The target is the bacterial plasmid stabilization protein ParE.

Target sequence: MARIRISPRAQADLVQILSTSEARWGAAARRRYSASIAAAFRSIAAEPSSATSRDRAELSPGLRSLHLRHVCRDSRVGRPAHVVFYRAVEPDITEIVRVLHERMEPRRHVRGGRAEPA

Starting nanobody, numbered sequentially along the chain: QVQLVESGGGLVQPGRSLRLSCAASGYTIGGYSSAWYRQAPGKQRELVASIFGSVVTEYADSVKGRFTISRDNGKNTVYLQMNSLKPEDTAVYYCNVGLRPYWGQGTQVTVSS

Co-folded model of the target and the binder:
Amino acid sequence: MARIRISPRAQADLVQILSTSEARWGAAARRRYSASIAAAFRSIAAEPSSATSRDRAELSPGLRSLHLRHVCRDSRVGRPAHVVFYRAVEPDITEIVRVLHERMEPRRHVRGGRAEPA
Amino acid sequence: QVQLVESGGGLVQPGRSLRLSCAASGYTIGGYSSAWYRQAPGKQRELVASIFGSVVTEYADSVKGRFTISRDNGKNTVYLQMNSLKPEDTAVYYCNVGLRPYWGQGTQVTVSS
Repeated sequence: MARIRISPRAQADLVQILSTSEARWGAAARRRYSASIAAAFRSIAAEPSSATSRDRAELSPGLRSLHLRHVCRDSRVGRPAHVVFYRAVEPDITEIVRVLHERMEPRRHVRGGRAEPA
Repeated sequence: QVQLVESGGGLVQPGRSLRLSCAASGYTIGGYSSAWYRQAPGKQRELVASIFGSVVTEYADSVKGRFTISRDNGKNTVYLQMNSLKPEDTAVYYCNVGLRPYWGQGTQVTVSS
């Protein structure tokens, strides 16, 4: 089972996502959405190449994505709208590269997401 | 060598609060996941709370709204704030860094009137 590491850019994505969820729908909704994201991270750690995930080599070699709808089932979370982008960085470490809204164009956001900030 | 030291447990009355600490050495908790587990006598160890990075958290249903997991990267320490304690929270509490657990001795929490 791989360890999950959150990149600096993914951390910023998550802060924005959960802050927006709280501002729009309140603290309970934020907590439920946070749990859905955590479930996605656990799923990625357990089975990085799961059939519910997608190979995204067209964006960057080794990149994969998992849409939250595939791990969020009978939740009071309405319609989960985010996609987790990740890759193996060591045999036992998977890095969360970005977490983007499904309507965002990933090409514009993931090319820079793997580069370390200076 | 990873070492984990849990502390902050004790004997308290129902409705009181405790704050558990988990100091890690040989491992930087940074962007990795951390978690608290507990084990009551005769029961299996269960997940209580987890945190990925600094903001993504998850809680067992039995502790939602009462317990809060947090971390301080400067002290390389993970915390569990336990409010409104109940007798059913009585257990040995263990911290875990990463999803591959390293276990310390744990810290005993006993909630009894």

All structures and binding effects here come from computation, and none has been measured.

The first mutant changes the binder's Phe52 to Tyr and Ser54 to Thr, both in CDR2, and is predicted to boost binding. Tyr52 keeps the old ring's packing against the target's Ile4, Ala38 and Phe41 and also reaches Ile6. Thr54 preserves serine's hydrogen bonds to the target's Gln11, while the binder's Tyr32 loses touch with the target's Arg3. Fuller coverage of a hydrophobic patch may explain the gain, though neither substitution is tested alone. This mutant becomes the template, the best design so far and the base for further changes.

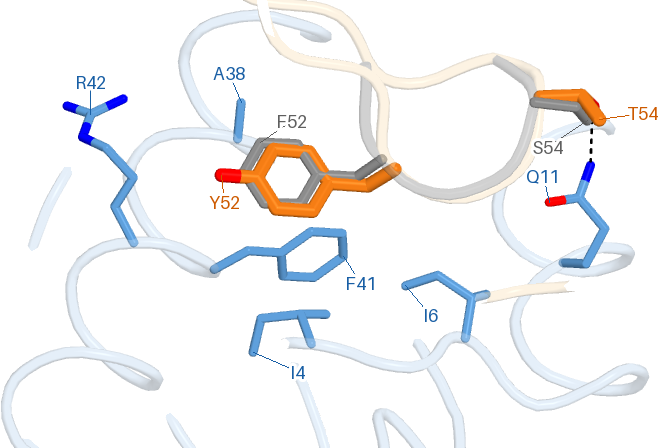
Phe52 to Tyr and Ser54 to Thr near the target's Ile4, Ile6, Gln11, Ala38 and Phe41, with old side chains gray, new ones orange and target residues blue. Only one of the repeated predictions is pictured each time, with dashes for its possible hydrogen bonds; only those that persist from model to model count as bonds in the text.

The mutant with Ser33 to Asn in CDR1, plus Leu99 to Tyr and Pro101 to Asp in CDR3, roughly keeps its predicted affinity. Asn33 adds a hydrogen bond to the backbone of the target's Ile4, and Asp101 forms a salt bridge with the target's Arg3. Tyr99 still rests on the target's Ile93 but gives up leucine's packing and backbone hydrogen bond with Arg3. Gains and losses may cancel, and the template stays.

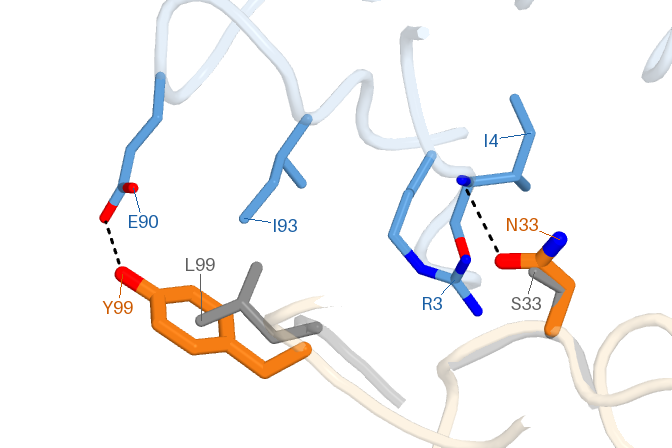
Leu99 to Tyr and Ser33 to Asn, with the target's Arg3, Ile4, Glu90 and Ile93.

Gly30 to Ser, Ser33 to Asn and Leu99 to Tyr together weaken predicted binding greatly. The binder shifts, and none of the three holds a lasting contact. The last two substitutions were just tolerated alongside Asp101, so suspicion falls on Ser30. Glycine makes no stable contact there either, but it may permit a loop shape that serine resists.

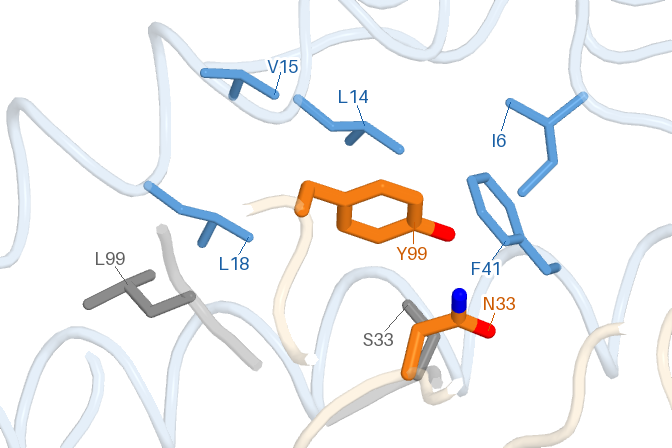
Leu99 to Tyr and Ser33 to Asn, with the old binder laid onto the new pose near the target's Ile6, Leu14, Val15, Leu18 and Phe41.

Given Tyr52 to Met, Val56 to Leu and Pro101 to Glu, modelled binding drops sharply. Met52 touches the target's Phe41 and Arg42 but abandons Ile4, Ile6 and Ala38. Leu56 trades the target's Ala38 for Ser34, and Glu101, like proline, only grazes Arg3. In CDR1, Tyr32 and Ser33 lose their hydrogen bonds to the target's Arg5 and Ile4. A flexible methionine probably covers the patch less well than a broad ring.

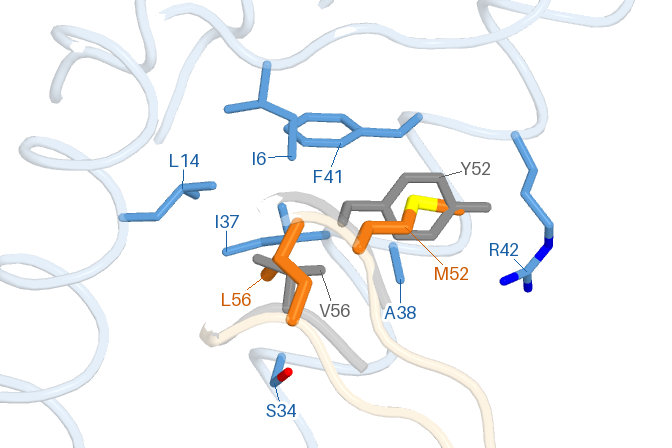
Val56 to Leu and Tyr52 to Met, with the target's Ile6, Leu14, Ser34, Ile37, Ala38 and Phe41.

In silico, Ser33 to Tyr with Tyr52 to Met should lower affinity substantially. Met52 now reaches only the target's Phe41, and Tyr33 loses the backbone pairing with Ile4. The binder's Tyr32 picks up packing on Ile4, but hydrogen bonds from Gly31, Tyr32 and Thr54 to the target disappear. Both methionine mutants thus loosen CDR1's hold on the target's N-terminal strand, suggesting that the ring at 52 helps seat that loop.

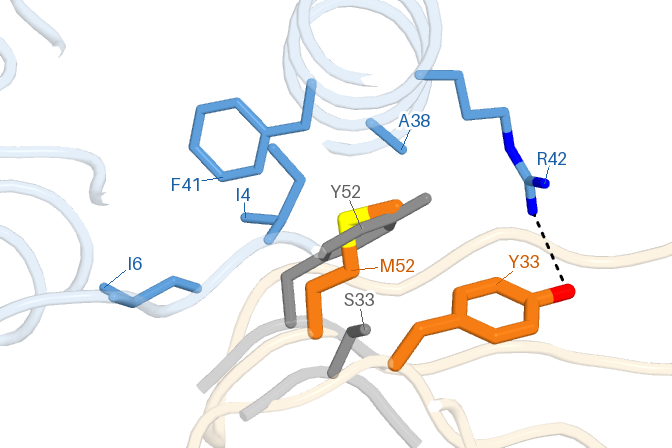
Tyr52 to Met and Ser33 to Tyr, with the target's Ile4, Ile6, Ala38, Phe41 and Arg42.

With Thr54 to Asp and Gly98 to Arg, the binder is expected to hold the target more loosely. Asp54 keeps the backbone hydrogen bond to the target's Gln11, but its side chain now merely rests against that residue. Losing the hydroxyl's hydrogen bond is a plausible cost. Arg98 in CDR3 only brushes the target's Arg3, as glycine did, although it brings a like charge.

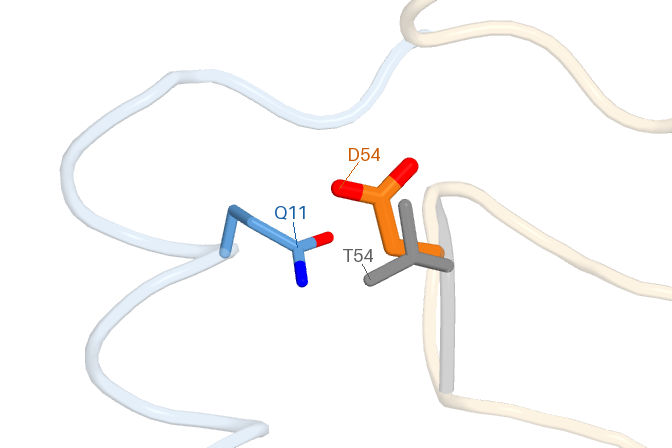
Thr54 to Asp beside the target's Gln11.

Tyr32 to Glu, Ser33 to Asp and Arg100 to Gly appear to compromise predicted binding severely, and no reliable complex emerges. In the template, Tyr32 lies against the target's Arg5 and Ile93, Ser33 pairs with Ile4, and Arg100 packs against Arg3. Acids might seem natural partners for an arginine-bearing strand, but charge apparently cannot replace the fit of this set of residues.

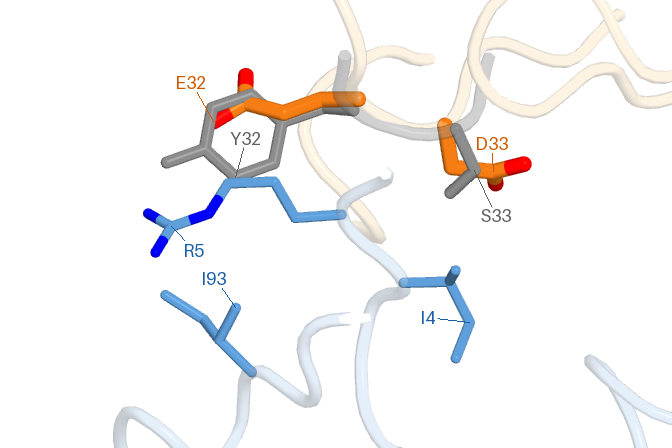
Tyr32 to Glu and Ser33 to Asp, laid onto the earlier pose beside the target's Ile4, Arg5 and Ile93.

The mutant carrying Gly31 to Pro, Tyr52 to Asp and Gly98 to Arg loses much of its computed affinity. It has no dependable placement, so explanations rest on the template. There, Gly31 makes a backbone hydrogen bond with the target's Ile6, which proline's rigid ring and missing amide hydrogen could upset. Asp52 would also push a charge into the hydrophobic patch.

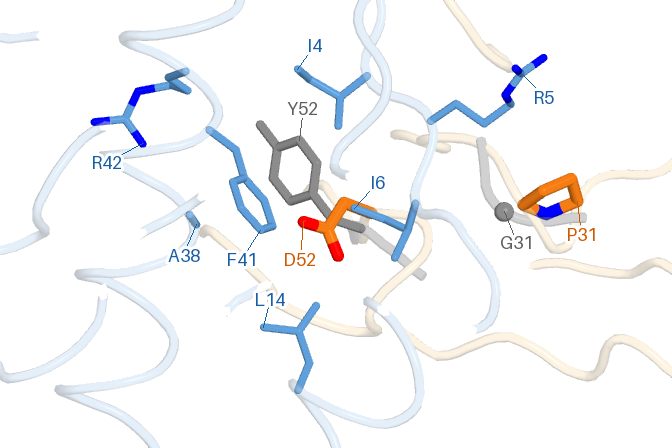
Tyr52 to Asp and Gly31 to Pro, laid onto the earlier pose near the target's Ile4, Ile6, Ala38 and Phe41.

Ser33 to Val and Tyr52 to Gln are predicted to weaken binding heavily, again leaving the binder's position uncertain. Glutamine is uncharged, but it is a polar, slender replacement for a ring covering the target's Ile4, Ile6, Ala38 and Phe41. Branched Val33 may also sit awkwardly where serine paired with Ile4.

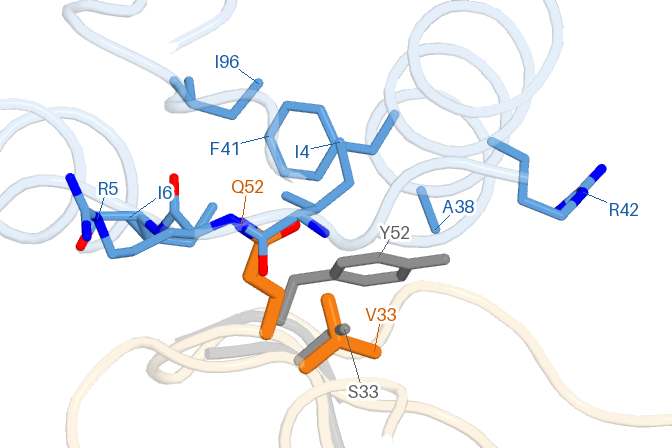
Tyr52 to Gln and Ser33 to Val, laid onto the earlier pose near the target's Ile4, Ile6, Ala38 and Phe41.

After Tyr32 to Ile and Val55 to Ile, predicted binding stays about level. Ile55 meets the same target helix residues as valine, Leu14, Val15 and Leu18, so there seems to be room for an extra carbon. Ile32 keeps the contact with the target's Ile93 but loses both packing and a hydrogen bond with Arg5, which suggests these are dispensable here. The template is unchanged.

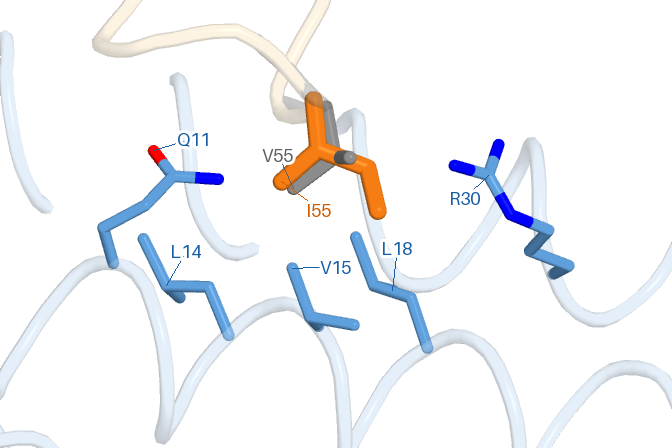
Val55 to Ile, with the target's Gln11, Leu14, Val15, Leu18 and Arg30.

Val56 to Ile, Thr57 to Asp and Arg100 to Leu should, by the calculation, lower affinity steeply. No trustworthy binding arrangement is found. The template's Val56 nestles among the target's Leu14, Ile37, Ala38 and Phe41, where extra bulk may not fit. However, Thr57, whose backbone bonds to the target's Ser34, and Arg100, which lies against Arg3, change too, so the cause remains open.

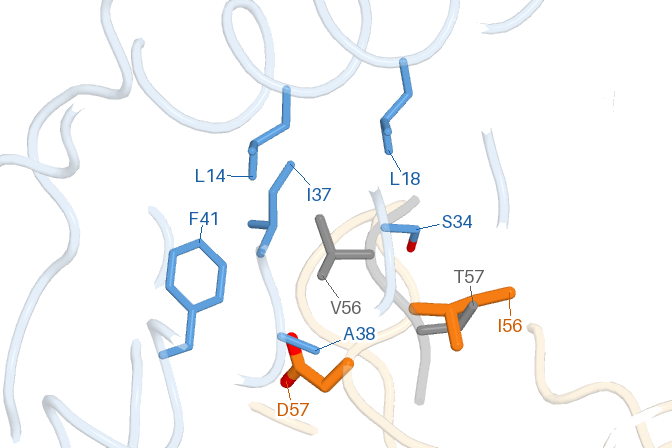
Val56 to Ile and Thr57 to Asp, laid onto the earlier pose near the target's Leu14, Ser34, Ile37, Ala38 and Phe41.

Once it carries Ser33 to Asn, Ser34 to Val and Leu99 to Tyr, the binder is predicted to bind more tightly. Asn33 keeps the backbone pairing with the target's Ile4 and adds packing and a further hydrogen bond there. Tyr99 moves from the target's Arg3 and Ile93 to Met1 and Ala45. The binder's Tyr32 regains Arg3 but loses its hydrogen bond to Arg5, and its Arg100 sits near the like-charged Arg3.

Asn33 and Tyr99 brought no gain in their earlier combinations, so Val34 may matter. Like the serine before it, it makes no stable target contact, and any effect is probably indirect. This mutant becomes the template.

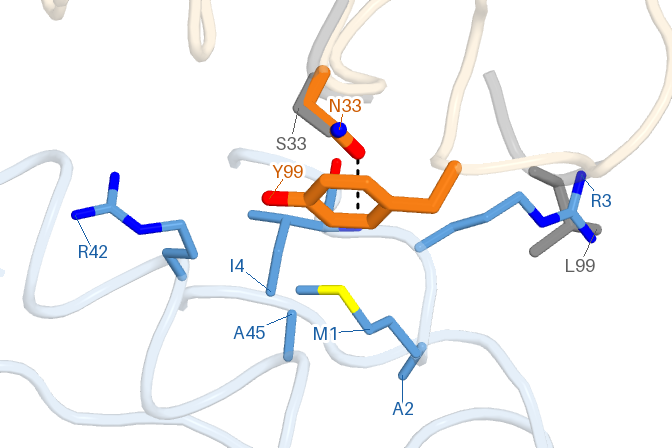
Leu99 to Tyr and Ser33 to Asn, with the old binder laid onto the new pose near the target's Met1, Arg3, Ile4 and Ala45.

Tyr52 to Phe with Gly53 to Arg appears to cut modelled binding drastically, leaving no convincing placement. Phenylalanine packed well in the starting design, which makes Arg53 the likelier cause. Gly53 just skims the target's Ile6 and Gln11, and a long charged side chain may have nowhere to go.

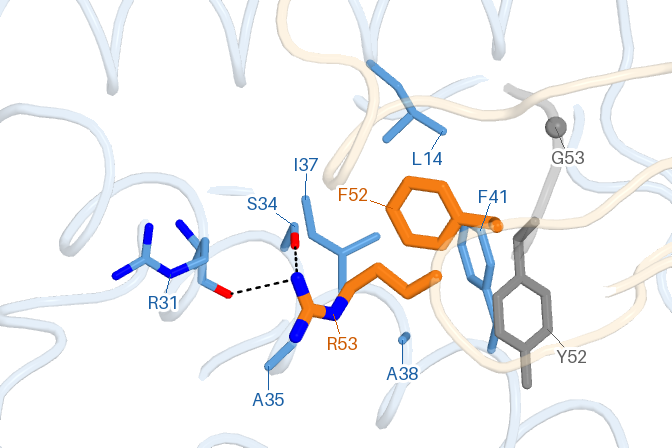
Tyr52 to Phe and Gly53 to Arg, with the target's Leu14, Ser34, Ile37, Ala38 and Phe41.

The mutant with Gly98 to Pro and Pro101 to Asp gains predicted affinity. Where glycine hardly met the target's Arg3, Pro98 makes a backbone hydrogen bond to it and packs on Met1. Asp101 only grazes Arg3, with no salt bridge this time. The binder's Asn33 adds a hydrogen bond to the backbone of the target's Ala2, its Glu58 packs on Arg42, and its Tyr99 leaves Met1 for Ile93, while its Tyr32 lets go of Arg3 and Ile93. Proline may steady CDR3 against the target's N-terminus, though its effect is not isolated. Both substitutions enter the template.

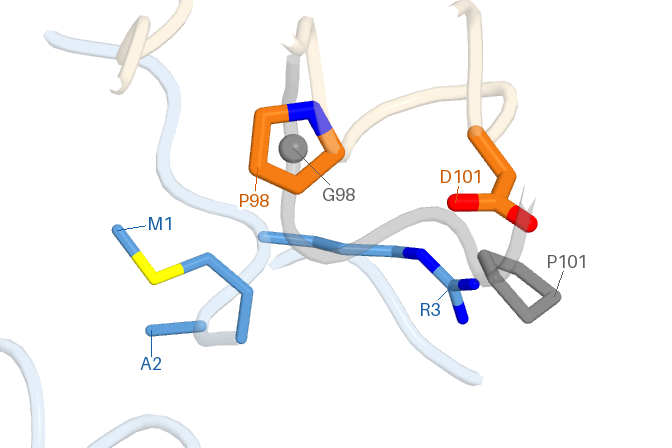
Gly98 to Pro and Pro101 to Asp, with the target's Met1, Ala2 and Arg3.

Tyr52 to Leu and Arg100 to Val greatly weaken computed binding, and the binder finds no reliable position. Arg100 has no lasting target contact in this template, which points toward position 52. Leucine is hydrophobic, but it probably cannot span the target's Ile4, Ile6, Ala38 and Phe41 as a ring does.

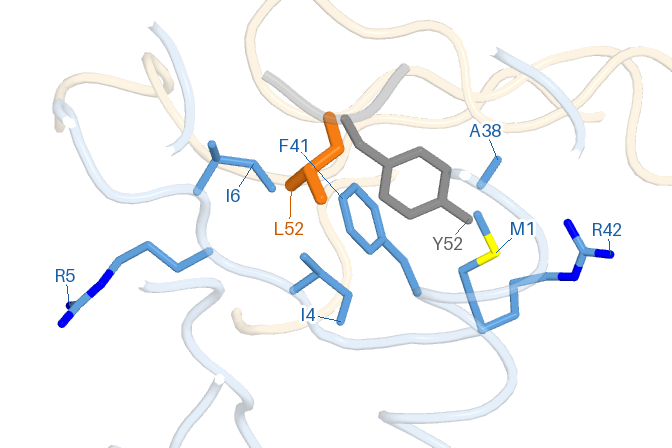
Tyr52 to Leu, laid onto the earlier pose near the target's Ile4, Ile6, Ala38 and Phe41.

With Gly53 to Phe and Pro98 to Tyr, predicted binding falls a long way, and the complex cannot be modelled with confidence. Bulk at 53 may again crowd the approach to the target's Ile6 and Gln11. Tyr98 also removes the compact, rigid residue that met the target's Met1 and Arg3. Either could be responsible.

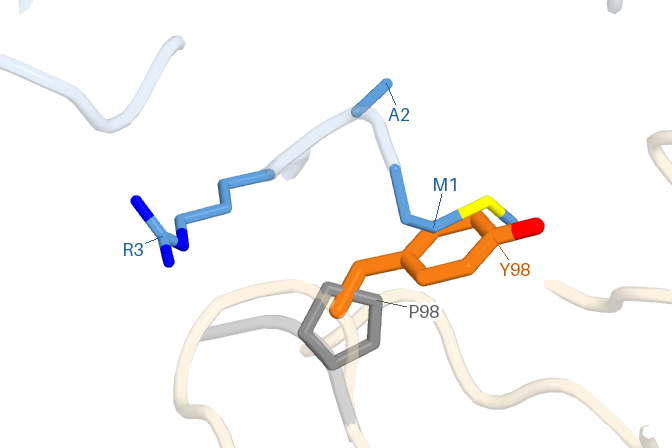
Pro98 to Tyr, laid onto the earlier pose beside the target's Met1, Ala2 and Arg3.

In silico, Asn33 to Ile and Asn96 to Val should reduce affinity sharply. Ile33 rests on the target's Ala2 but makes none of asparagine's hydrogen bonds to Ala2 and Ile4. Val96 loses only a faint contact with the target's Met1. The binder's Tyr52 also slips off Ile4 and Ile6, and its Glu58 stops packing on Arg42. The exposed backbone of this strand seems to need a polar partner.

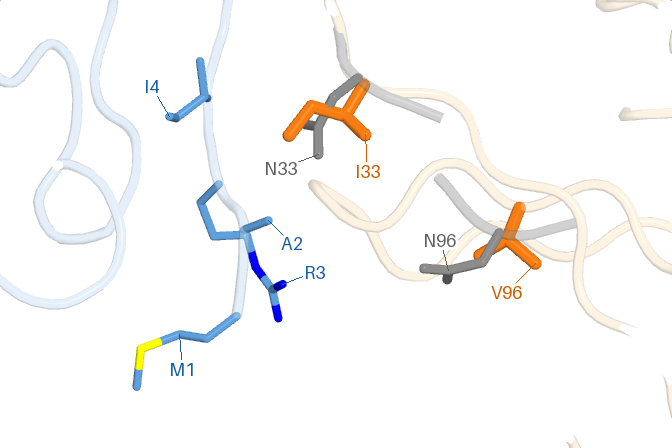
Asn33 to Ile and Asn96 to Val, with the target's Met1, Ala2, Arg3 and Ile4.

Carrying Asn33 to His and Thr54 to Tyr, the binder is expected to bind far more loosely. His33 retains only the backbone pairing with the target's Ile4. Tyr54 keeps its packing and backbone bond with the target's Gln11 but loses the side-chain hydrogen bond. The binder's Tyr32 and Tyr99 gain packing, while Glu58 and Pro98 lose some. Larger rings seem unable to reproduce the hydrogen bonds of the short polar residues.

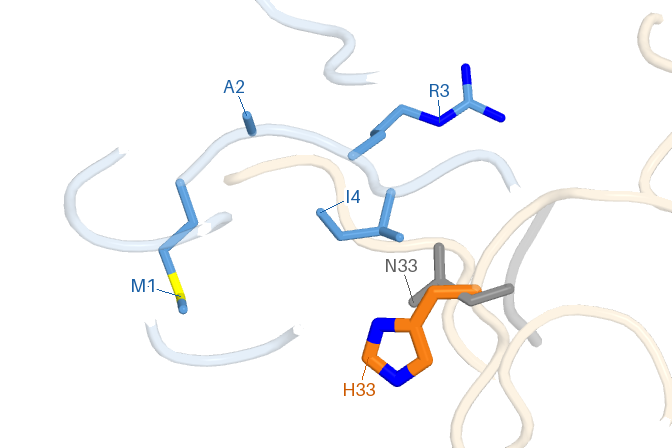
Asn33 to His, with the target's Met1, Ala2, Arg3 and Ile4.

The best design overall is the template carrying Asn33, Val34, Tyr52, Thr54, Pro98, Tyr99 and Asp101. It is predicted to bind far better than the starting nanobody, with a confidently modelled interface.

Final sequence: QVQLVESGGGLVQPGRSLRLSCAASGYTIGGYNVAWYRQAPGKQRELVASIYGTVVTEYADSVKGRFTISRDNGKNTVYLQMNSLKPEDTAVYYCNVPYRDYWGQGTQVTVSS

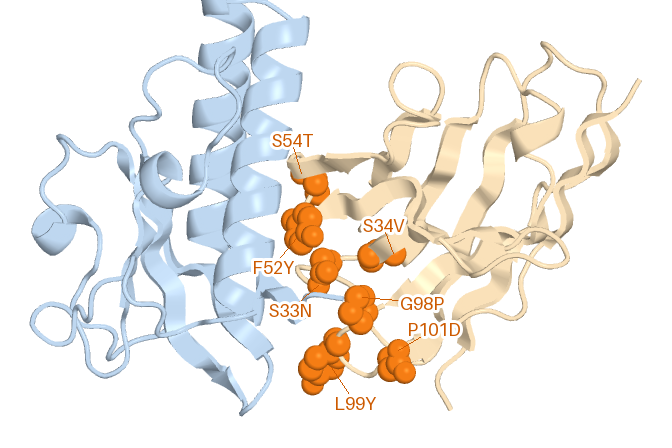
The whole final complex, with the target pale blue, the binder pale orange and side chains that differ from the start as orange spheres.

The predictions favor a binder that covers ParE's hydrophobic face while hydrogen bonding to its N-terminal strand. Binder position 52 wants an aromatic ring over the target's Ile4, Ile6, Ala38 and Phe41. Valine or isoleucine at 55 suits the target's Leu14, Val15 and Leu18, and valine at 56 fits beside Ile37. A small hydroxyl residue at 54 serves the target's Gln11, the backbone at 57 bonds to Ser34, and Glu58 forms a salt bridge with Arg42.

Along the strand, the favored arrangement has the binder's Gly31 pairing with Ile6, Asn33 bonding to Ala2 and Ile4, Pro98 meeting Met1 and Arg3, and Tyr99 on Ile93, with Val34 a possible indirect support. The predictions argue against non-aromatic residues at 52, bulky or hydrophobic ones at 33, losing the small hydroxyl side chain at 54, and replacing the glycines at 30, 31 and 53. Each of these cautions comes from mutants with several substitutions, so those seen repeatedly, at 52 and 33, are the firmest.